# Fitting an antibody to an arginine-rich surface

The starting design is an antibody Fv modelled against bacterial phosphoribosylglycinamide formyltransferase.

Target sequence: MTVLVERVRALALALPEATERVSHGTAAWFIGRAPQFASFDDHHHGADHVAVWLAAPPGRQADLVAQDPARFFAPPYVGGRGWLGVRLDADTDWDEVADLMADAWQTVARPAQRRRADPS

Starting design: VH: QITLKESGPTLVKPTQTLTLTCSFSGFSLSLDGSSVGWIRQPPGKALEWLALIYSDDHKYHTTSLKTRLTISKDTSKNQVVLTMTNMDPVDTATYYCARKDYGYYGGFSDFDIWGQGTTVTVSS VL: ELVLTQPPSVSAAPGQKVTISCSGSSSFKSADGVSWYQQLPGTAPKLLIYDDDERPSGIPDRFSGSKSGTSATLGITGLQTGDEADYYCGTWDLSLNVDVFGGGTELTVL

Predicted starting complex, target first:
């Protein structure tokens, strides 16, 4: 979905020091060279969805999946580490995705990266 | 325990192609954020970064040598290979491989584990 | 391309503090974390500091790092004769996607 990936890309690249590269065959977003905070999922391994995978703070994945399993899931490979899958479609709440994306960035940012993003 | 070891010829002639292998254990290049790089040091001179390969097969090379360098990996053998074409006496150096670990679960580092190095002399 | 400049040498007496500077060219703001390496004679480099001021496990806190503006600094307190070595700064240049090393600093303990 060209429109969905462009919306995710815009949100991801608006975050401090965000970069994009293809990783494991899909668009992925990093803070500088590392760490990764987001990955695009366009029917990964024949999955029945388009989604974004986001790093998440402890407990967030379990809470959101329990609240709304139609929109949220544990993605493959990184789900065991607490990453959150967010299914995307025409009804997606992009303000919510933006907030979850910012939380993903904050969750994985190195201390020096957080300090640079907060110029106080 | 994480280890890396460089192997390859110690003597090459000018114009020949150098192939060096980094064999490692205690980590895998199948994980996101992991990488292995090559750094050289001519006798009595500074460190010079050459190349880096990530677990997702992204590759980076120093700008001045990029047309001469090829880096690749074989994840099943836990090996990274550096190839450098058209060797010249100025390329005489100790060649190191080293690991960076940028795992999503912590363990951020730069080149934190180095091989012992292998000295390559380029001479007629 | 980013160039890292270090003084060729520094010296101090045992027990004292020494600092080693690493100055970037005009593109130093593209540097993604500054690292410091110690190279004892005849050995491979050893990581002392990464990501500006982080110490790997096993590095004593008398080694410290900082970065501001176009400069980074390695600090060594309680100087010991075993600290006599070459010290290199290094970083990743985000604009060119390359690692770079400084020219190195020879520390002499007198």
């Amino acid at each position: 979905m060209t429109v969905l990936v462009e919306r995710v890309r815009a949100l991801a690249l608006a975050l401090p020091e965000a970069t994009e590269r293809v990783s494991h065959g899909t668009a992925a977003w990093f803070i500088g060279r590392a760490p990764q905070f987001a990955s695009f999922d366009d029917h990964h391994h024949g999955a029945d969805h388009v989604a974004v995978w986001l790093a998440a703070p402890p407990g967030r994945q379990a809470d959101l999946v329990a609240q709304d399993p139609a929109r949220f899931f544990a993605p493959p490979y990184v789900g065991g580490r607490g990453w959150l899958g967010v299914r995307l479609d025409a009804d997606t709440d992009w303000d919510e995705v933006a907030d979850l994306m910012a939380d993903a960035w904050q969750t994985v940012a190195r201390p020096a990266q957080r300090r640079r993003a907060d110029p106080s | 325990q994480i280890t890396l070891k460089e192997s390859g010829p110690t003597l090459v002639k000018p114009t020949q192609t150098l192939t060096l292998t980094c064999s490692f254990s205690g980590f895998s290049l199948s994980l996101d954020g992991s990488s292995v790089g090559w750094i050289r040091q001519p006798p009595g001179k500074a460190l010079e970064w050459l190349a880096l390969i990530y677990s997702d097969d992204h590759k980076y090379h120093t700008t001045s040598l990029k047309t001469r360098l090829t880096i690749s990996k074989d994840t099943s053998k836990n090996q990274v290979v550096l190839t450098m074409t058209n060797m010249d006496p100025v390329d005489t150096a100790t060649y190191y491989c080293a690991r960076k670990d940028y795992g999503y679960y912590g363990g951020f580092s730069d080149f934190d584990i180095w091989g012992q190095g292998t000295t390559v002399t380029v001479s007629s | 391309e980013l160039v890292l400049t270090q003084p060729p040498s520094v010296s101090a007496a045992p027990g004292q503090k020494v600092t080693i500077s690493c100055s970037g060219s005009s593109s130093f703001k593209s540097a993604d974390g500054v690292s410091w390496y110690q190279q004892l004679p005849g050995t491979a480099p050893k990581l002392l500091i990464y990501d500006d001021d982080e110490r790997p496990s096993g590095i004593p806190d008398r080694f410290s790092g900082s970065k501001s503006g176009t400069s980074a600094t390695l600090g060594i307190t309680g100087l010991q004769t075993g600290d006599e070595a070459d010290y290199y700064c290094g970083t990743w240049d985000l604009s060119l996607n390359v690692d770079v090393f400084g020219g190195g600093t020879e520390l002499t303990v007198l």

Numbering is sequential along each chain. Heavy-chain CDR-H2 lies against target residues R21 to H24, while the aromatic side chains of CDR-H3 reach target A34, R81, W83 and R110. Light-chain aspartates form salt bridges with target R33, R110, R115 and R116.

All structures here are computed, and the binding verdicts come from those models, not from measurements. The starting design serves as the current lead until a candidate outranks it.

## 1. Heavy-chain H58→N

Heavy-chain H58 rests against target R21 and V22 and hydrogen-bonds to the V22 backbone. Is asparagine here a help, a hindrance, or neither?

Prediction: A help, and this candidate becomes the current lead. Asparagine keeps the hydrogen bond without the ring's packing, and light-chain K67 now lies near target R116. Neither change explains the gain.

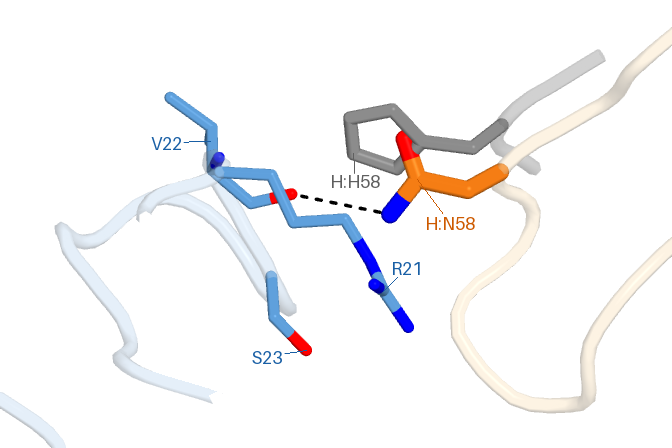
Heavy-chain H58→N beside target R21, V22 and S23, with the old side chain gray, the new one orange and target residues blue. Dashes in these pictures mark polar contacts in a single prediction; the text follows the consensus of the predictions, so the two can differ.

## 2. Heavy-chain Y54→Q / light-chain G33→W

Heavy-chain Y54 grazes target R21 and R33, and light-chain G33 just reaches target R116. What would you expect this pair to do to binding?

Prediction: Probably weaken it greatly. No reliable bound arrangement emerges. Tryptophan may not fit where glycine sat, but either substitution could be responsible.

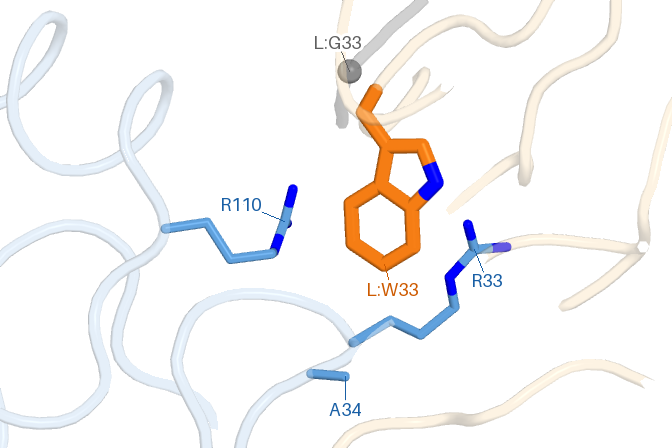
Light-chain G33→W with target R33, A34 and R110.

## 3. Light-chain D32→N

Light-chain D32, in CDR-L1, forms salt bridges with target R33, R110 and R116, close to the acidic target E17. How should the asparagine variant rank against the current lead?

Prediction: Far below it, with no dependable placement on the target. Asparagine has nearly the same shape as aspartate, which suggests that the negative charge matters.

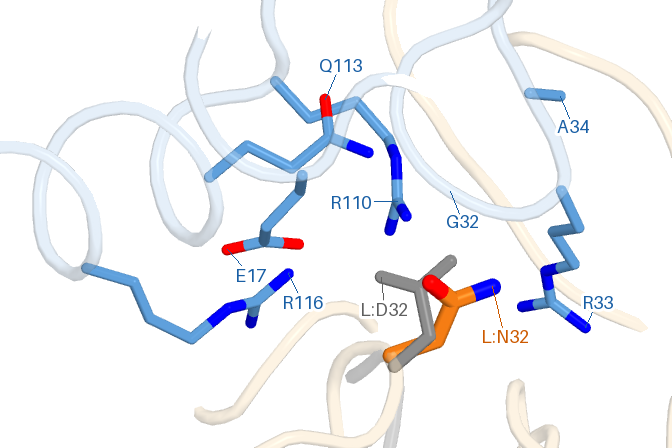
Light-chain D32→N, laid onto the earlier design's pose, among target E17, R33, R110 and R116.

## 4. Heavy-chain D110→T

In the current lead, heavy-chain D110 of CDR-H3 makes a salt bridge with target R33. Is it true that threonine would leave binding unaffected?

Prediction: No, binding would drop sharply. The model cannot place this candidate with confidence. The aspartate may balance nearby positive charge or support the loop's shape.

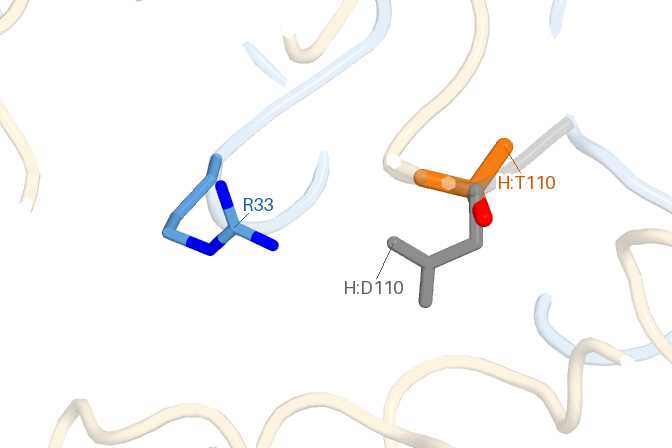
Heavy-chain D110→T beside target R33.

## 5. Heavy-chain D56→W

Heavy-chain D56, in CDR-H2, hydrogen-bonds to target S23 and nestles against it and H24. Does tryptophan push affinity up or down?

Prediction: Down, by a wide margin. The new contacts are uncertain, but a bulky ring plausibly cannot reproduce the close polar fit of a short side chain.

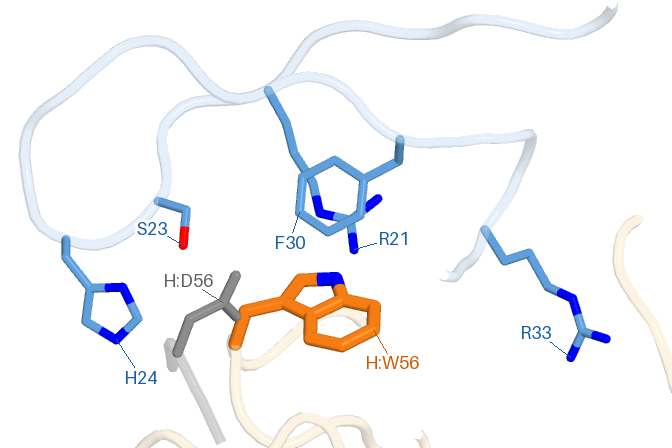
Heavy-chain D56→W with target R21, S23 and H24.

## 6. Heavy-chain Y102→M / light-chain D51→W

Heavy-chain Y102 hydrogen-bonds to target R33 and leans on it and A34. Light-chain D51, in CDR-L2, forms a salt bridge with target R110. Should this pair go into affinity maturation?

Prediction: No, it seems to undermine binding severely, leaving no trustworthy pose. Losing either polar interaction could be costly, as could the added bulk.

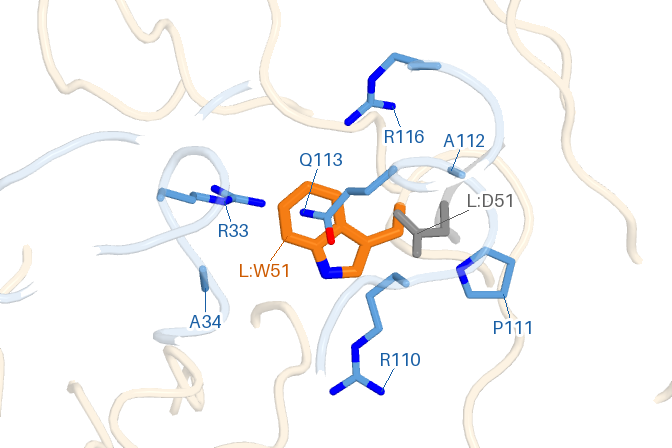
Light-chain D51→W near target R110, P111 and A112.

## 7. Heavy-chain Y104→D / light-chain L94→N

Heavy-chain Y104 brushes target V78 and R81, while light-chain L94, in CDR-L3, sits against target G32. What is your verdict: help, hindrance, or neither?

Prediction: A hindrance, with the pose unresolved. Both substitutions remove nonpolar surface, which may matter more here than an extra acid, though their effects cannot be separated.

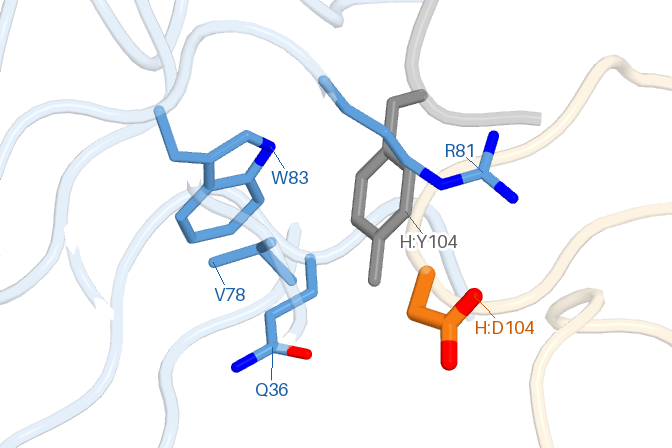
Heavy-chain Y104→D, laid onto the earlier design's pose, with target Q36, V78, R81 and W83.

## 8. Heavy-chain S55→T

Heavy-chain S55, in CDR-H2, makes no consistent contact with the target. What, if anything, would threonine do to binding?

Prediction: Probably nothing, so the current lead stays. Threonine finds no lasting partner either. The salt bridge from heavy-chain D110 to target R33 disappears, suggesting that this bridge alone does not explain the large loss in candidate 4.

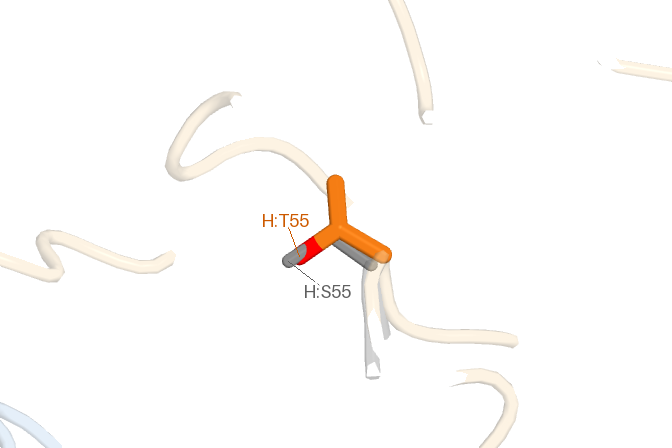
Heavy-chain S55→T, with no target residue close enough to draw.

## 9. Heavy-chain N58→W

Heavy-chain N58 hydrogen-bonds to the backbone of target V22. Where would you rank the tryptophan variant against the current lead?

Prediction: About level, so asparagine stays. Tryptophan exchanges the hydrogen bond for contact with target R21, and heavy-chain D56 loses its packing against target S23 and H24. The gain and losses may cancel.

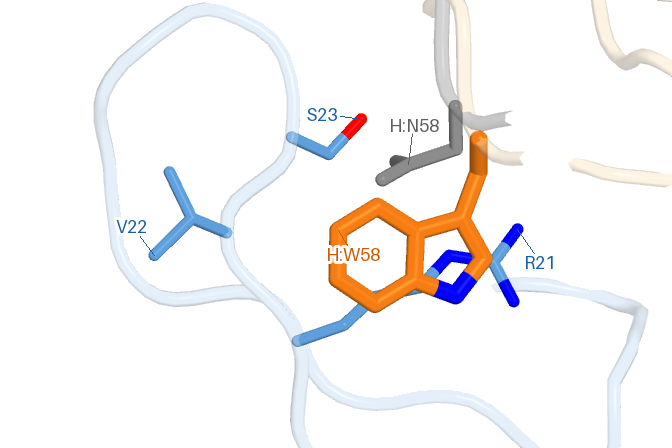
Heavy-chain N58→W beside target R21, V22 and S23.

## 10. Heavy-chain Y102→W / F108→Q

Heavy-chain Y102 meets target R33 and A34, hydrogen-bonding to the former, and heavy-chain F108 lies against target R110. Would these substitutions leave binding unaffected?

Prediction: Yes, essentially, and neither is kept. Tryptophan retains the packing but loses the hydrogen bond, while glutamine stays against target R110 and adds a hydrogen bond there. Light-chain L94 also reaches target R33. The trade appears even.

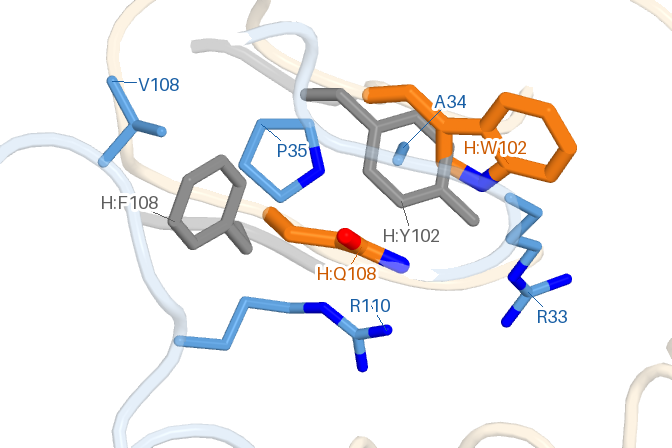
Heavy-chain Y102→W / F108→Q with target R33, A34 and R110.

## 11. Heavy-chain N58→H / Y105→G

Heavy-chain N58 bonds to the target V22 backbone, and heavy-chain Y105 lightly touches target R81 and W83. Which way, if either, does this pair push affinity?

Prediction: Down, and no clear pose emerges. Histidine already ranks below asparagine in the first comparison. Glycine may add to the loss by loosening CDR-H3, but its share is unknown.

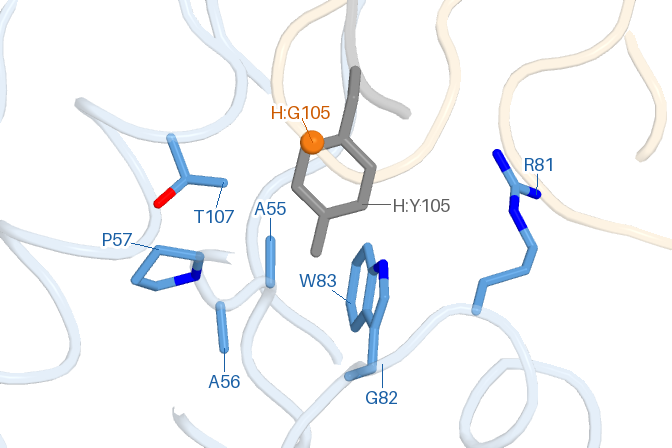
Heavy-chain Y105→G near target R81, G82 and W83.

## 12. Heavy-chain Y105→W

Heavy-chain Y105 only skims target R81 and W83. Does a larger ring here belong in the affinity-maturation round?

Prediction: Optional, since binding seems unaffected, and tyrosine stays. Tryptophan settles against target R81, but heavy-chain Y102 loses its packing with target R33, perhaps offsetting the benefit.

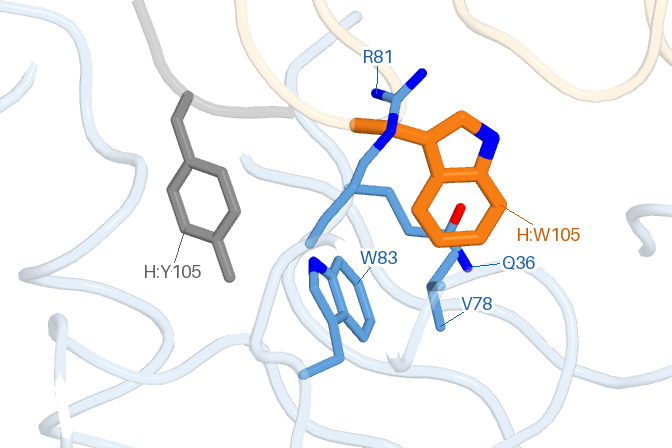
Heavy-chain Y105→W, with the old binder laid onto the new pose, beside target V78, R81 and W83.

## 13. Heavy-chain K100→I

Heavy-chain K100, in CDR-H3, holds its positive charge close to target R33. Would isoleucine be a help, a hindrance, or neither?

Prediction: A help, and this becomes the current lead, retaining heavy-chain N58. Isoleucine makes only glancing contact with target R33, so the gain probably comes from relieving repulsion between like charges.

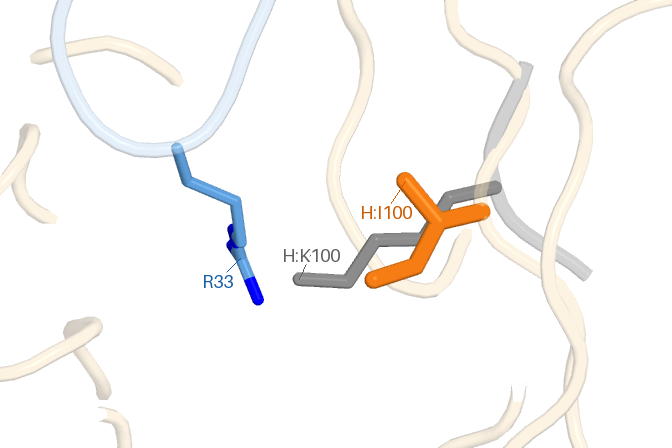
Heavy-chain K100→I beside target R33.

## 14. Heavy-chain F108→E / light-chain D51→G

Heavy-chain F108 now rests on target A34 and R110. Light-chain D51 contacts target A112 and forms its salt bridge with target R110. What do you expect this pair to do to binding?

Prediction: Probably weaken it. Glutamate forms a salt bridge with target R33 and still meets A34, while glycine hardly reaches target A112. Neither retains contact with target R110, and light-chain D32 loses its bridge to target R116. New contacts elsewhere, with target R81, P111 and A112, apparently fail to compensate.

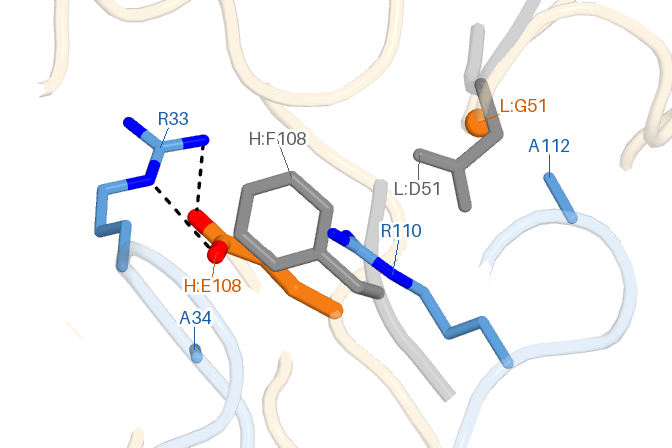
Heavy-chain F108→E / light-chain D51→G with target R33, A34, R110 and A112.

## 15. Light-chain D32→I

Light-chain D32, still near target E17, now hydrogen-bonds to the target R33 backbone and pairs with target R110 and R116. How should isoleucine rank against the current lead?

Prediction: Below it. Isoleucine lies against target E17 and R116, and heavy-chain D32 gains contact with target H24, but the position's salt bridges are gone. As with asparagine, the missing charge is the likely cause.

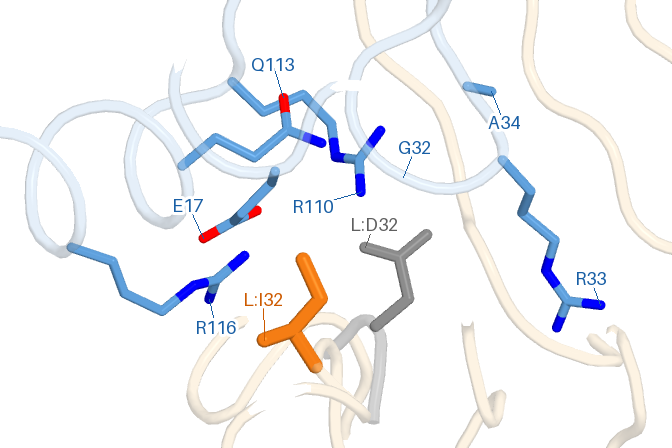
Light-chain D32→I among target E17, R33, R110 and R116.

## 16. Heavy-chain Y102→R / light-chain W92→A

Heavy-chain Y102 sits against target A34, and light-chain W92, in CDR-L3, against target R33. Is it true that this pair would leave binding unaffected?

Prediction: No, binding would rise, making this the current lead. Arginine keeps the contact with target A34 but brings a like charge near target R33, which alanine scarcely reaches. Light-chain N97 gains contact with target R33, while heavy-chain D110 loses its bridge to it. These contacts do not explain the gain, and neither substitution can be credited alone.

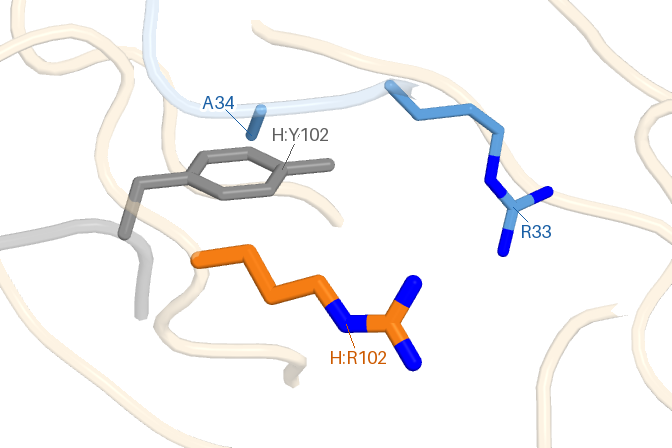
Heavy-chain Y102→R beside target R33 and A34.

## What the predictions favor

The best design is candidate 16, carrying heavy-chain H58→N / K100→I / Y102→R and light-chain W92→A. Its predicted binding ranks far above that of the start, with moderate confidence in the modelled interface.

Final design: VH: QITLKESGPTLVKPTQTLTLTCSFSGFSLSLDGSSVGWIRQPPGKALEWLALIYSDDNKYHTTSLKTRLTISKDTSKNQVVLTMTNMDPVDTATYYCARIDRGYYGGFSDFDIWGQGTTVTVSS VL: ELVLTQPPSVSAAPGQKVTISCSGSSSFKSADGVSWYQQLPGTAPKLLIYDDDERPSGIPDRFSGSKSGTSATLGITGLQTGDEADYYCGTADLSLNVDVFGGGTELTVL

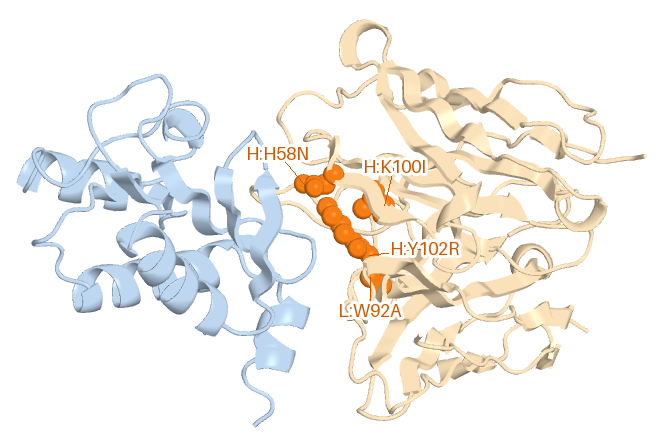
The final complex, with the target pale blue, the binder pale orange and side chains that differ from the start as orange spheres.

The predictions favor acids facing the target's arginines. Light-chain D32 pairs with target R110 and R116, light-chain D51 with target R110, light-chain D52 and D53 with target R115, and light-chain D99 with target R33. They also favor keeping heavy-chain D110, even though its salt bridge comes and goes.

Along target V22 to H24, the short polar heavy-chain D56 and N58 supply hydrogen bonds, although the latter position tolerates tryptophan. Near target R81, either tyrosine or tryptophan suits heavy-chain position 105. Beside target R33, neutral isoleucine is preferred to lysine at heavy-chain position 100, yet heavy-chain R102 shows that a nearby positive charge can be accommodated.

The models argue most directly against neutralizing light-chain D32, replacing heavy-chain D110 with threonine, or putting tryptophan in place of heavy-chain D56. Removing light-chain D51 also looks unfavorable, though that evidence comes only from paired substitutions.